# Mutating an antibody Fv against BamE

The target is outer membrane protein assembly factor BamE from Cytophagales.

Target sequence: MKIIKNSFWVVALFLSLIGCTSAPDRIGDLDLKKWRSDRGGCEGIRKNQLADFKKIESQLLNKHIDEVGQLLGRPDIHQLGGRDQKFYVYFFEKGTHCTDITKKSEGQKVILRFNAIGYLAEVTHQTKPL

Starting Fv, with VH and VL each numbered sequentially: VH: EVQLVQSGAEVKKPGSSVKVSCKASGYTFTLHKIHWVRQAPGQSLEWIGYINPKKGKTDYNQKFKNRATLTVDNPTNTAYMELSSLRSEDTAFYYCVNMRPNKDYWGQGTLVTVSS VL: DIQLTQSPSTLSASVGDRVTITCRASESLGDYLNSDLTWFQQKPGKAPKLLMYAASKLKSGVPSRFSGSGSGTEFTLTISSLQPDDFATYYCQQILKLPISFGQGTKVEVK

Structure prediction before any mutation:
């Protein structure tokens, strides 16, 4: 089964494009397609979405990590905490991470902490280098 | 409706093993972890571990790591907890749990009695 | 590992009493609105039932006489006016880190 993933993955991708269910396009005023298109905030789109994100971030609390990943797309930084604790980082602003992902970046960002049962428990905004 | 239905009570001798089953219904089995928790009569709850049915990933309370084995059978939506080298201190109600922050789903419990 | 200690272990009360149960954690569970602290009610012969989550949020269908508060390392469950259905054992649980852990329980019994 997994050995033929590439063929199966390509078929699944095409089915998604033909109008099968996909990730939602928005939460409240937050445009999720634009959000996902600006990985790392490096295109300047997410910077303009900060207010809309803050309006809906409380709706993300207590959602499963897989659902949050479906909504917001792949995190810009994925860190593991203590046993089964996970952190997703999304940048709103471009910064040093856009040219070198291995360097800490001062860009405005949000940190999502998922608890040991895999649900979003905390949303923290900061500019401290990460 | 989400339900977790466990196998019946067991009486075991010291040194033997027990395997408790937990059949899930009312949700997509592979999308949620199954946790196992036990409670000795008159005592508090104790977490044994979890299994994620999607890839079989497990994590155990260190107290049980060498004696507990968590498995799943995805076609039947069934999780299993096996505990080996049983002692009288293992006499307890064993629960399977689908843990969610605002709602848990608990099996009815399985009494395992370990006595000579 | 995070240890949870409840007090008191046993509490004798009458219908109408205000009841307060304390749970202390060996390390901070956070000082934000969505703390990883859960409260359960358990009656003899039955599985625990979720009562409160995120330290202070009531599960749907739980009476408003139940309230929870706290952050960091200290949390309380309060029953404002005890009812006959409330005689039970109460447990706190933390879900911040594995291993998941529970308090030793507080039995609320008839005076």
């Amino acid at each position: 089964m997994k050995i033929i993933k590439n063929s199966f993955w390509v078929v699944a991708l095409f089915l998604s494009l033909i109008g099968c269910t996909s990730a939602p396009d928005r939460i409240g005023d937050l445009d999720l397609k634009k959000w996902r298109s600006d990985r790392g905030g490096c295109e300047g789109i997410r910077k303009n979405q900060l207010a809309d994100f803050k309006k809906i971030e409380s709706q993300l609390l207590n959602k499963h990590i897989d659902e949050v990943g479906q909504l917001l797309g792949r995190p810009d930084i994925h860190q593991l905490g203590g046993r089964d604790q996970k952190f997703y980082v999304y940048f709103f602003e471009k910064g040093t991470h856009c040219t070198d992902i291995t360097k800490k970046s001062e860009g405005q960002k949000v940190i999502l902490r998922f608890n040991a049962i895999g649900y979003l428990a905390e949303v923290t905004h900061q500019t401290k280098p990460l | 409706e989400v339900q977790l239905v466990q196998s019946g009570a067991e009486v075991k001798k010291p040194g033997s093993s027990v395997k408790v089953s937990c059949k899930a219904s009312g949700y997509t089995f592979t999308l949620h972890k199954i946790h196992w928790v036990r409670q000795a009569p008159g005592q508090s709850l104790e977490w044994i571990g979890y299994i994620n049915p999607k890839k079989g990933k497990t994590d155990y309370n260190q107290k049980f790591k060498n004696r507990a084995t968590l498995t799943v059978d995805n076609p039947t939506n069934t999780a299993y907890m096996e505990l080996s080298s049983l002692r009288s201190e293992d006499t307890a109600f064993y629960y399977c749990v689908n843990m969610r922050p605002n709602k848990d789903y608990w099996g009815q419990g399985t009494l395992v009695t370990v006595s000579s | 590992d995070i240890q949870l200690t409840q007090s008191p272990s046993t509490l004798s009360a009458s219908v109408g009493d205000r009841v307060t149960i304390t749970c202390r954690a060996s390390e901070s569970l956070g000082d934000y609105l969505n703390s990883d602290l859960t409260w359960f009610q358990q009656k003899p012969g039955k599985a625990p039932k979720l009562l409160m989550y995120a330290a202070s949020k009531l599960k749907s269908g739980v009476p408003s006489r139940f309230s929870g508060s706290g952050s960091g390392t200290e949390f309380t469950l309060t029953i404002s006016s005890l009812q006959p259905d409330d005689f039970a054992t109460y447990y706190c649980q933390q879900i911040l880190k594995l291993p998941i852990s529970f308090g030793q329980g507080t039995k609320v019994e008839v005076k």

Every structure and every effect on binding described here comes from computation, not experiment.

## VL Ile95Phe + VL Leu96Val

Problem: Compared with the parent sequence, for now the starting Fv, does VL Ile95Phe + VL Leu96Val improve predicted binding?

Solution: No, predicted binding declines sharply. Both original CDR-L3 residues form backbone hydrogen bonds with target Ala116, and both bonds disappear as the pose shifts. VL Phe95 still rests against target Asn115 and Ile117, but VL Asp36 loses its hold on Asn115. New contacts, including a salt bridge from VL Glu27 to target Arg83, apparently cannot compensate. Neither mutation can be blamed individually, and the parent sequence stays.

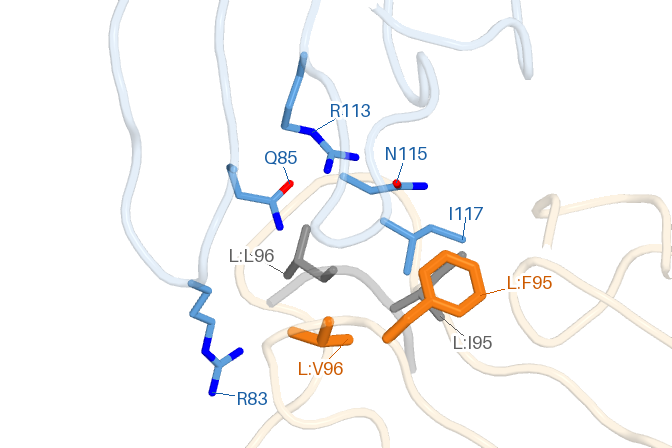
VL Ile95Phe + VL Leu96Val beside target Arg83, Gln85, Asn115 and Ile117, with old side chains gray, new ones orange and target residues blue. Each close-up shows one of several predicted models, with close polar atoms joined by dashes; some don't hold up in repeat predictions, and the text doesn't count them.

## VH His32Tyr + VL Ile95Val

Problem: Does VH His32Tyr + VL Ile95Val leave predicted binding intact?

Solution: Yes, and it improves it. In CDR-H1, VH His32 only grazes target Tyr119, whereas tyrosine settles against target His64. The smaller VL Val95 gives up contact with target Asn115 but keeps the packing on Ile117 and the backbone bond to Ala116. VH Lys33 also gains a hydrogen bond to that alanine's backbone. Either mutation could be responsible, and both enter the parent sequence.

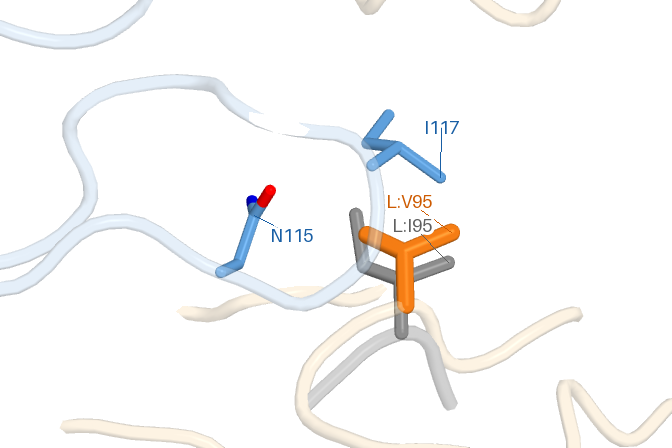
VL Ile95Val beside target Asn115 and Ile117.

## VL Asp36Asn + VL Val95Trp

Problem: How should VL Asp36Asn + VL Val95Trp rank against the parent sequence in predicted binding?

Solution: Far below it. VL Asp36, in CDR-L1, makes a salt bridge with target Arg113 and a hydrogen bond with Asn115. The candidate adopts a different pose, with VL Asn36 bonding to the backbone of target Gly82 and VL Trp95 lying against Gly82 and Arg83. Lost charge, added bulk or both may dislodge the original arrangement. Neither mutation is kept.

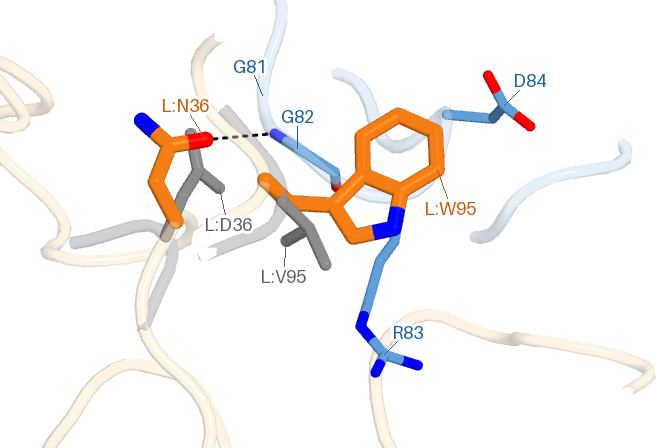
VL Asp36Asn + VL Val95Trp near target Gly82, Arg83 and Asp84, with the old binder superimposed on the new pose.

## VH Lys33His

Problem: Does the VH Lys33His candidate bind better than the parent sequence in the model?

Solution: No, modelled binding falls steeply. The lysine reaches both target Asp84, through a salt bridge, and the backbone of Ala116. Histidine, shorter and mostly uncharged, makes no stable contact. The salt bridge from VH Lys57 to Asp84 and the packing of VH Tyr50 there also vanish, suggesting that the lysine helps organize this cluster. It stays.

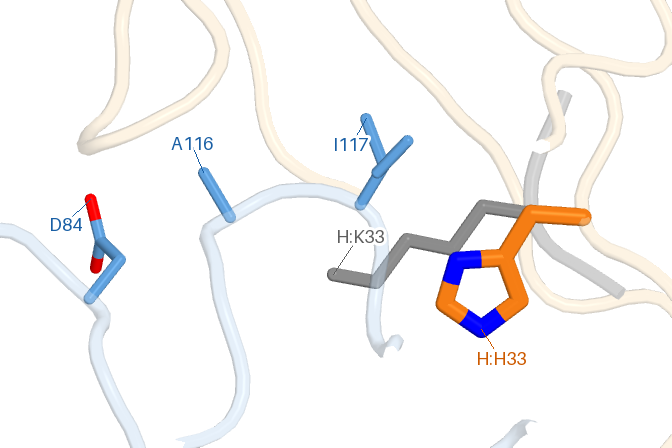
VH Lys33His near target Asp84, Ala116 and Ile117.

## VL Asn34Val

Problem: Is predicted binding preserved with VL Asn34Val?

Solution: No, it is impaired. This CDR-L1 asparagine touches target Leu61 and hydrogen-bonds to Asn62 and the backbone of Ala121. Valine packs against Leu61 and Ala121, but its side chain cannot form hydrogen bonds. Nonpolar contact seems a poor substitute here, and the asparagine remains.

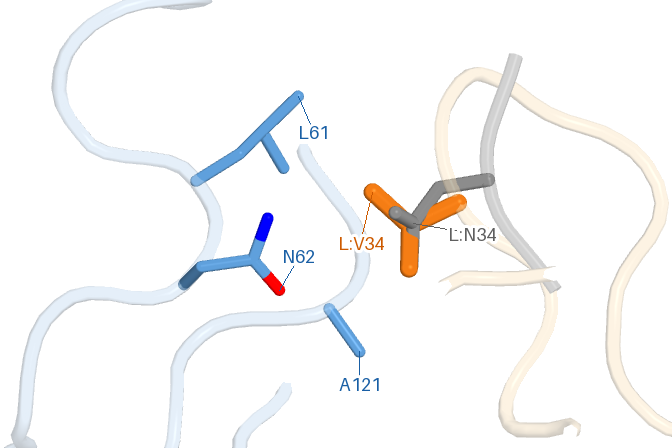
VL Asn34Val beside target Leu61, Asn62 and Ala121.

## VL Lys97Leu

Problem: Where does VL Lys97Leu stand against the parent sequence in computed binding?

Solution: Above it. In CDR-L3, VL Lys97 lies against target Arg83, putting two positive residues together. Leucine keeps that contact without the charge and also reaches target Gln85. Broader packing and less repulsion probably explain the gain, even though VL Asp31 now sits near the similarly negative target Glu122. The mutation joins the parent sequence.

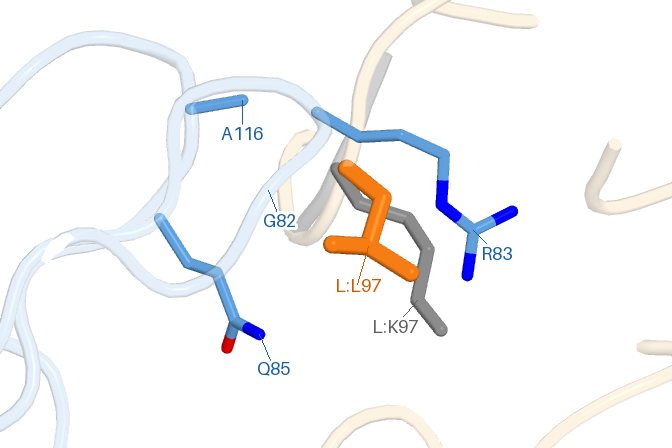
VL Lys97Leu beside target Arg83 and Gln85.

## VL Asn34Arg + VL Asp36Trp

Problem: Does VL Asn34Arg + VL Asp36Trp improve on the parent sequence's predicted binding?

Solution: No, it is predicted to be much weaker. The original pair supplies hydrogen bonds to target Asn62, Asn115 and Ala121, plus the salt bridge with Arg113. The candidate has no reliable pose, so its contacts cannot be read. Two large side chains may simply not fit where two small polar ones do. Both mutations are dropped.

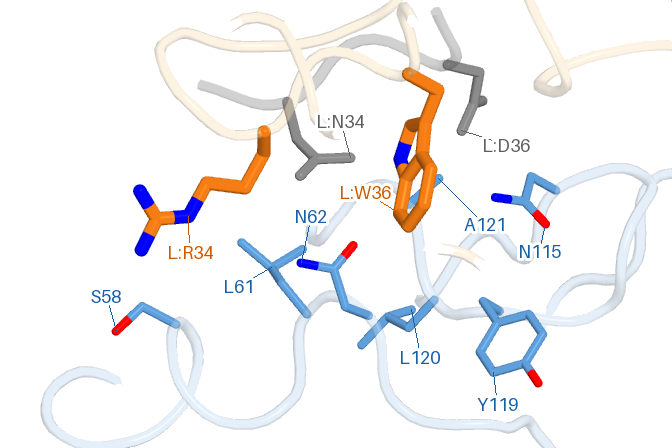
VL Asn34Arg + VL Asp36Trp with target Leu61, Asn62, Asn115 and Ala121.

## VL Leu97Met

Problem: Does modelled binding survive VL Leu97Met?

Solution: Yes, essentially untouched. Methionine covers target Arg83 and Gln85 just as leucine does, which suggests that either uncharged, hydrophobic side chain serves. VL Asp31 is no longer close to target Glu122, with no evident benefit. The parent sequence keeps leucine.

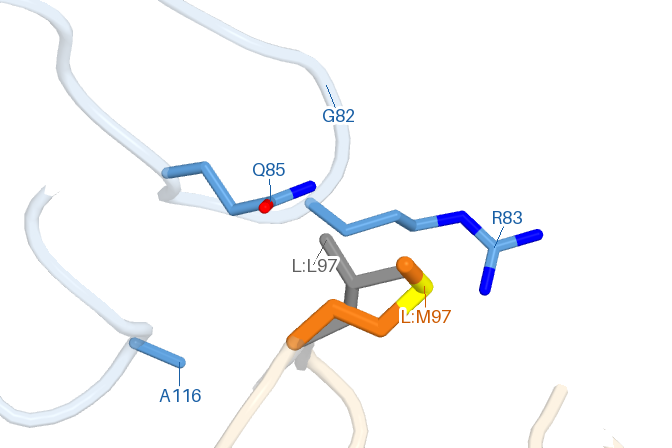
VL Leu97Met beside target Arg83 and Gln85.

## VH Asp59Lys

Problem: How does VH Asp59Lys rank against the parent sequence in predicted binding?

Solution: About level with it. In CDR-H2, VH Asp59 sits near target Asp84, negative beside negative. Lysine turns this into a salt bridge, but VH Lys57 loses its own bridge to the same residue. One partner seems merely to replace another, and the mutation is not carried forward.

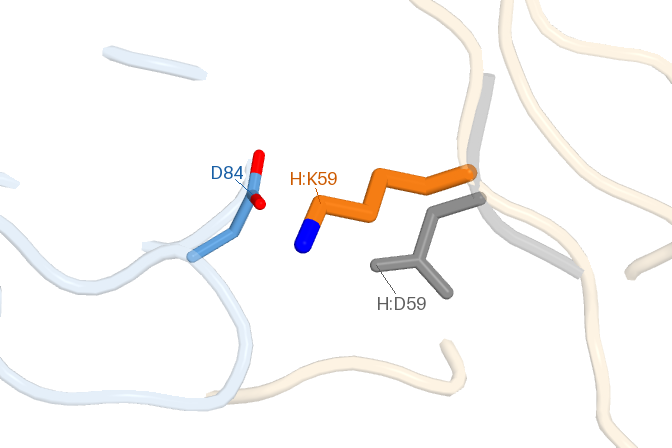
VH Asp59Lys beside target Asp84.

## VL Asn34Trp

Problem: Is binding expected to improve with VL Asn34Trp?

Solution: No, it is expected to drop markedly. Tryptophan touches target Leu61, Asn62 and Ala121, yet makes neither of the asparagine's hydrogen bonds. Valine forfeits the same bonds at a smaller cost, so the large ring may add crowding. The parent sequence is unchanged.

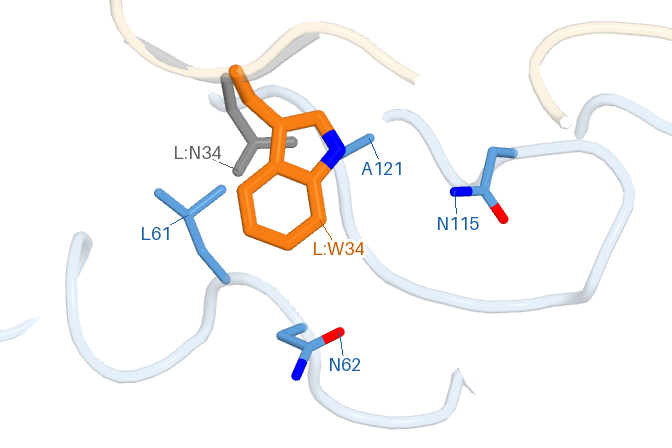
VL Asn34Trp beside target Leu61, Asn62 and Ala121.

## VH Tyr50Lys + VL Leu98Trp

Problem: Does VH Tyr50Lys + VL Leu98Trp leave computed binding intact?

Solution: No, it impairs it severely. VH Tyr50, in CDR-H2, both packs against and hydrogen-bonds to target Asp84. Lysine offers a salt bridge instead, but again the one from VH Lys57 disappears. In CDR-L3, VL Trp98 still touches target Arg83 and Asp84 but loses the leucine's contact with Ala116. The cost cannot be divided between the mutations, and neither is kept.

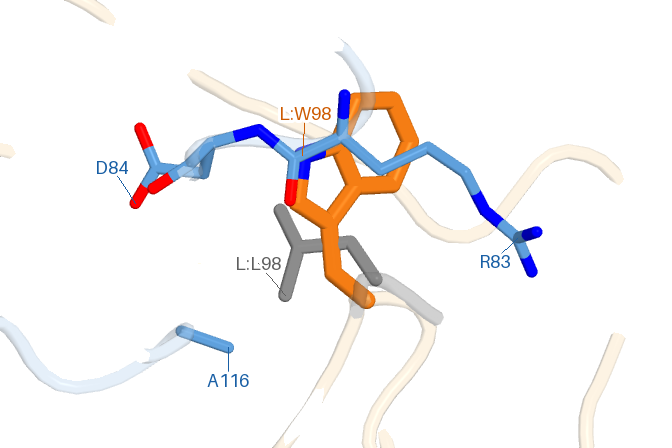
VL Leu98Trp near target Arg83, Asp84 and Ala116.

## VH Pro101Thr + VL Val95Ile

Problem: Where should VH Pro101Thr + VL Val95Ile be placed relative to the parent sequence in predicted binding?

Solution: Far below it. VH Pro101, in CDR-H3, rests against target Asn62 and Tyr119, while threonine retains only Asn62. Restoring VL Ile95 recovers contact with target Asn115 and preserves those with Ala116 and Ile117. The proline's lost packing and rigidity are a plausible cause, though this candidate does not separate the two mutations. The parent sequence stands.

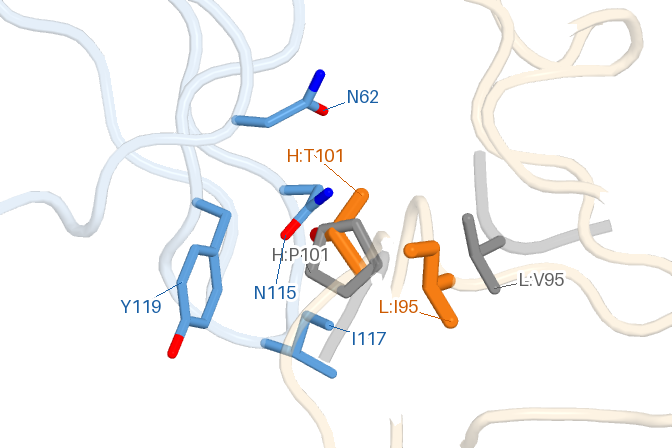
VH Pro101Thr + VL Val95Ile beside target Asn62, Asn115, Ile117 and Tyr119.

## VH Asp59Tyr + VL Tyr53Arg

Problem: Compared with the parent sequence, does VH Asp59Tyr + VL Tyr53Arg strengthen modelled binding?

Solution: No, modelled binding weakens greatly. VH Tyr59 replaces the like-charge pairing at target Asp84 with packing, although VH Tyr50 stops packing there. In the framework, VL Tyr53 lies against target Asn62, whereas arginine contacts Ile117 instead. VL Asn34 also loses its bond to the backbone of target Ala121. This candidate alone cannot show which mutation does the damage, and both are discarded.

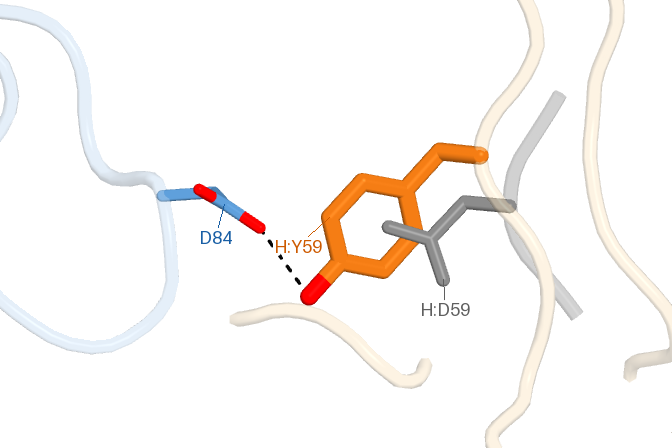
VH Asp59Tyr beside target Asp84.

## VL Leu98Gln

Problem: Does predicted binding hold up with VL Leu98Gln?

Solution: No, it suffers badly. The leucine packs against target Arg83, Asp84 and Ala116 and makes a backbone hydrogen bond with Arg83. Glutamine contacts only Asp84, gaining a hydrogen bond there, and VL Leu96 loses its backbone bond to Ala116. Since tryptophan also misses Ala116, leucine's shape may matter alongside its hydrophobicity. It is retained.

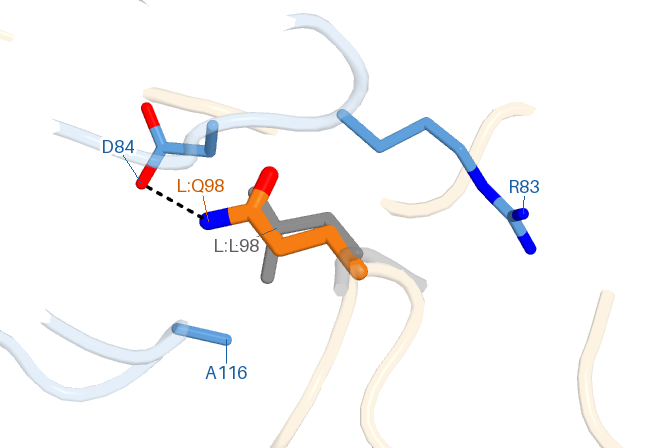
VL Leu98Gln near target Arg83, Asp84 and Ala116.

## VH Arg100Tyr

Problem: How should VH Arg100Tyr rank against the parent sequence in expected binding?

Solution: Below it. Both side chains at this CDR-H3 position pack against target Tyr119, so the contacts do not explain the decline. Arginine's positive charge might interact favorably with the aromatic ring, but that is conjecture. The arginine stays.

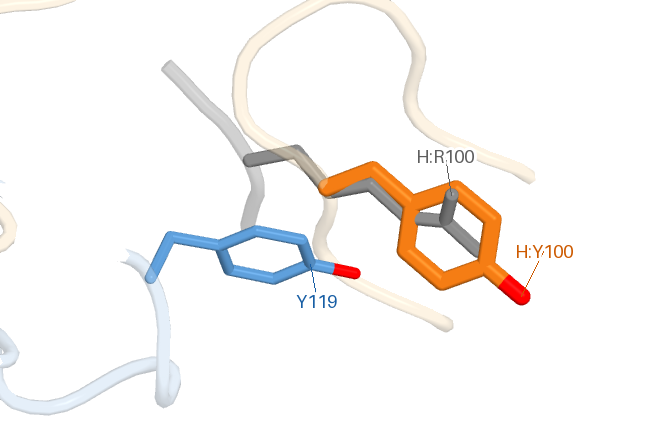
VH Arg100Tyr beside target Tyr119.

## VL Tyr53Arg

Problem: Does VL Tyr53Arg on its own improve predicted binding over the parent sequence?

Solution: No, predicted binding declines sharply. Again arginine trades target Asn62 for Ile117, a hydrophobic partner that offers its charge nothing. VH Lys33 loses its salt bridge and VH Tyr50 its packing at target Asp84, while VH Arg100 leaves target Tyr119. This mutation could therefore account for the earlier decline with VH Asp59Tyr, whose own effect remains unknown. The tyrosine is kept.

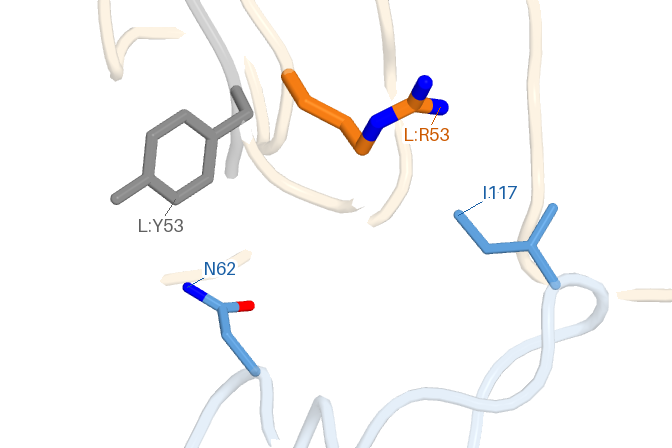
VL Tyr53Arg near target Asn62 and Ile117.

## The resulting design and what BamE asks of a binder

The best design carries VH His32Tyr + VL Ile95Val + VL Lys97Leu. It has a confidently modelled interface and is predicted to bind far better than the starting Fv.

Final sequence: VH: EVQLVQSGAEVKKPGSSVKVSCKASGYTFTLYKIHWVRQAPGQSLEWIGYINPKKGKTDYNQKFKNRATLTVDNPTNTAYMELSSLRSEDTAFYYCVNMRPNKDYWGQGTLVTVSS VL: DIQLTQSPSTLSASVGDRVTITCRASESLGDYLNSDLTWFQQKPGKAPKLLMYAASKLKSGVPSRFSGSGSGTEFTLTISSLQPDDFATYYCQQVLLLPISFGQGTKVEVK

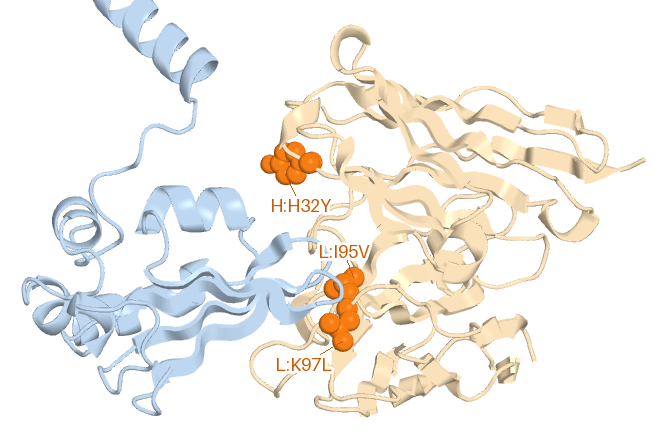
The whole final complex, with the target pale blue, the binder pale orange and side chains that differ from the start shown as orange spheres.

Around target Asp84, the predictions favor the long, positive VH Lys33 and VH Lys57, together with VH Tyr50. An extra lysine there tends to displace an existing salt bridge instead of adding one.

Along target Arg83, Gln85, Ala116 and Ile117, they favor modest hydrophobic side chains in CDR-L3: valine at VL 95, leucine or methionine at VL 97, and leucine at VL 96 and VL 98, with the backbone bonds to Ala116 preserved.

In CDR-L1 they favor small polar residues: VL Asn34 for target Asn62 and Ala121, and the negative VL Asp36 for target Arg113 and Asn115. Target Asn62 and Tyr119 are best covered by VL Tyr53, VH Arg100 and VH Pro101. The evidence for VH 50, VH 101, VL 36, VL 95 and VL 96 comes only from paired mutations and is less certain.

The predictions disfavor lysine at VL 97, arginine at VL 53, glutamine at VL 98 and trading the hydrogen bonds of VL Asn34 for packing. Every candidate that puts a large aromatic ring at VL 34, 36, 95 or 98 is also predicted to bind much more weakly.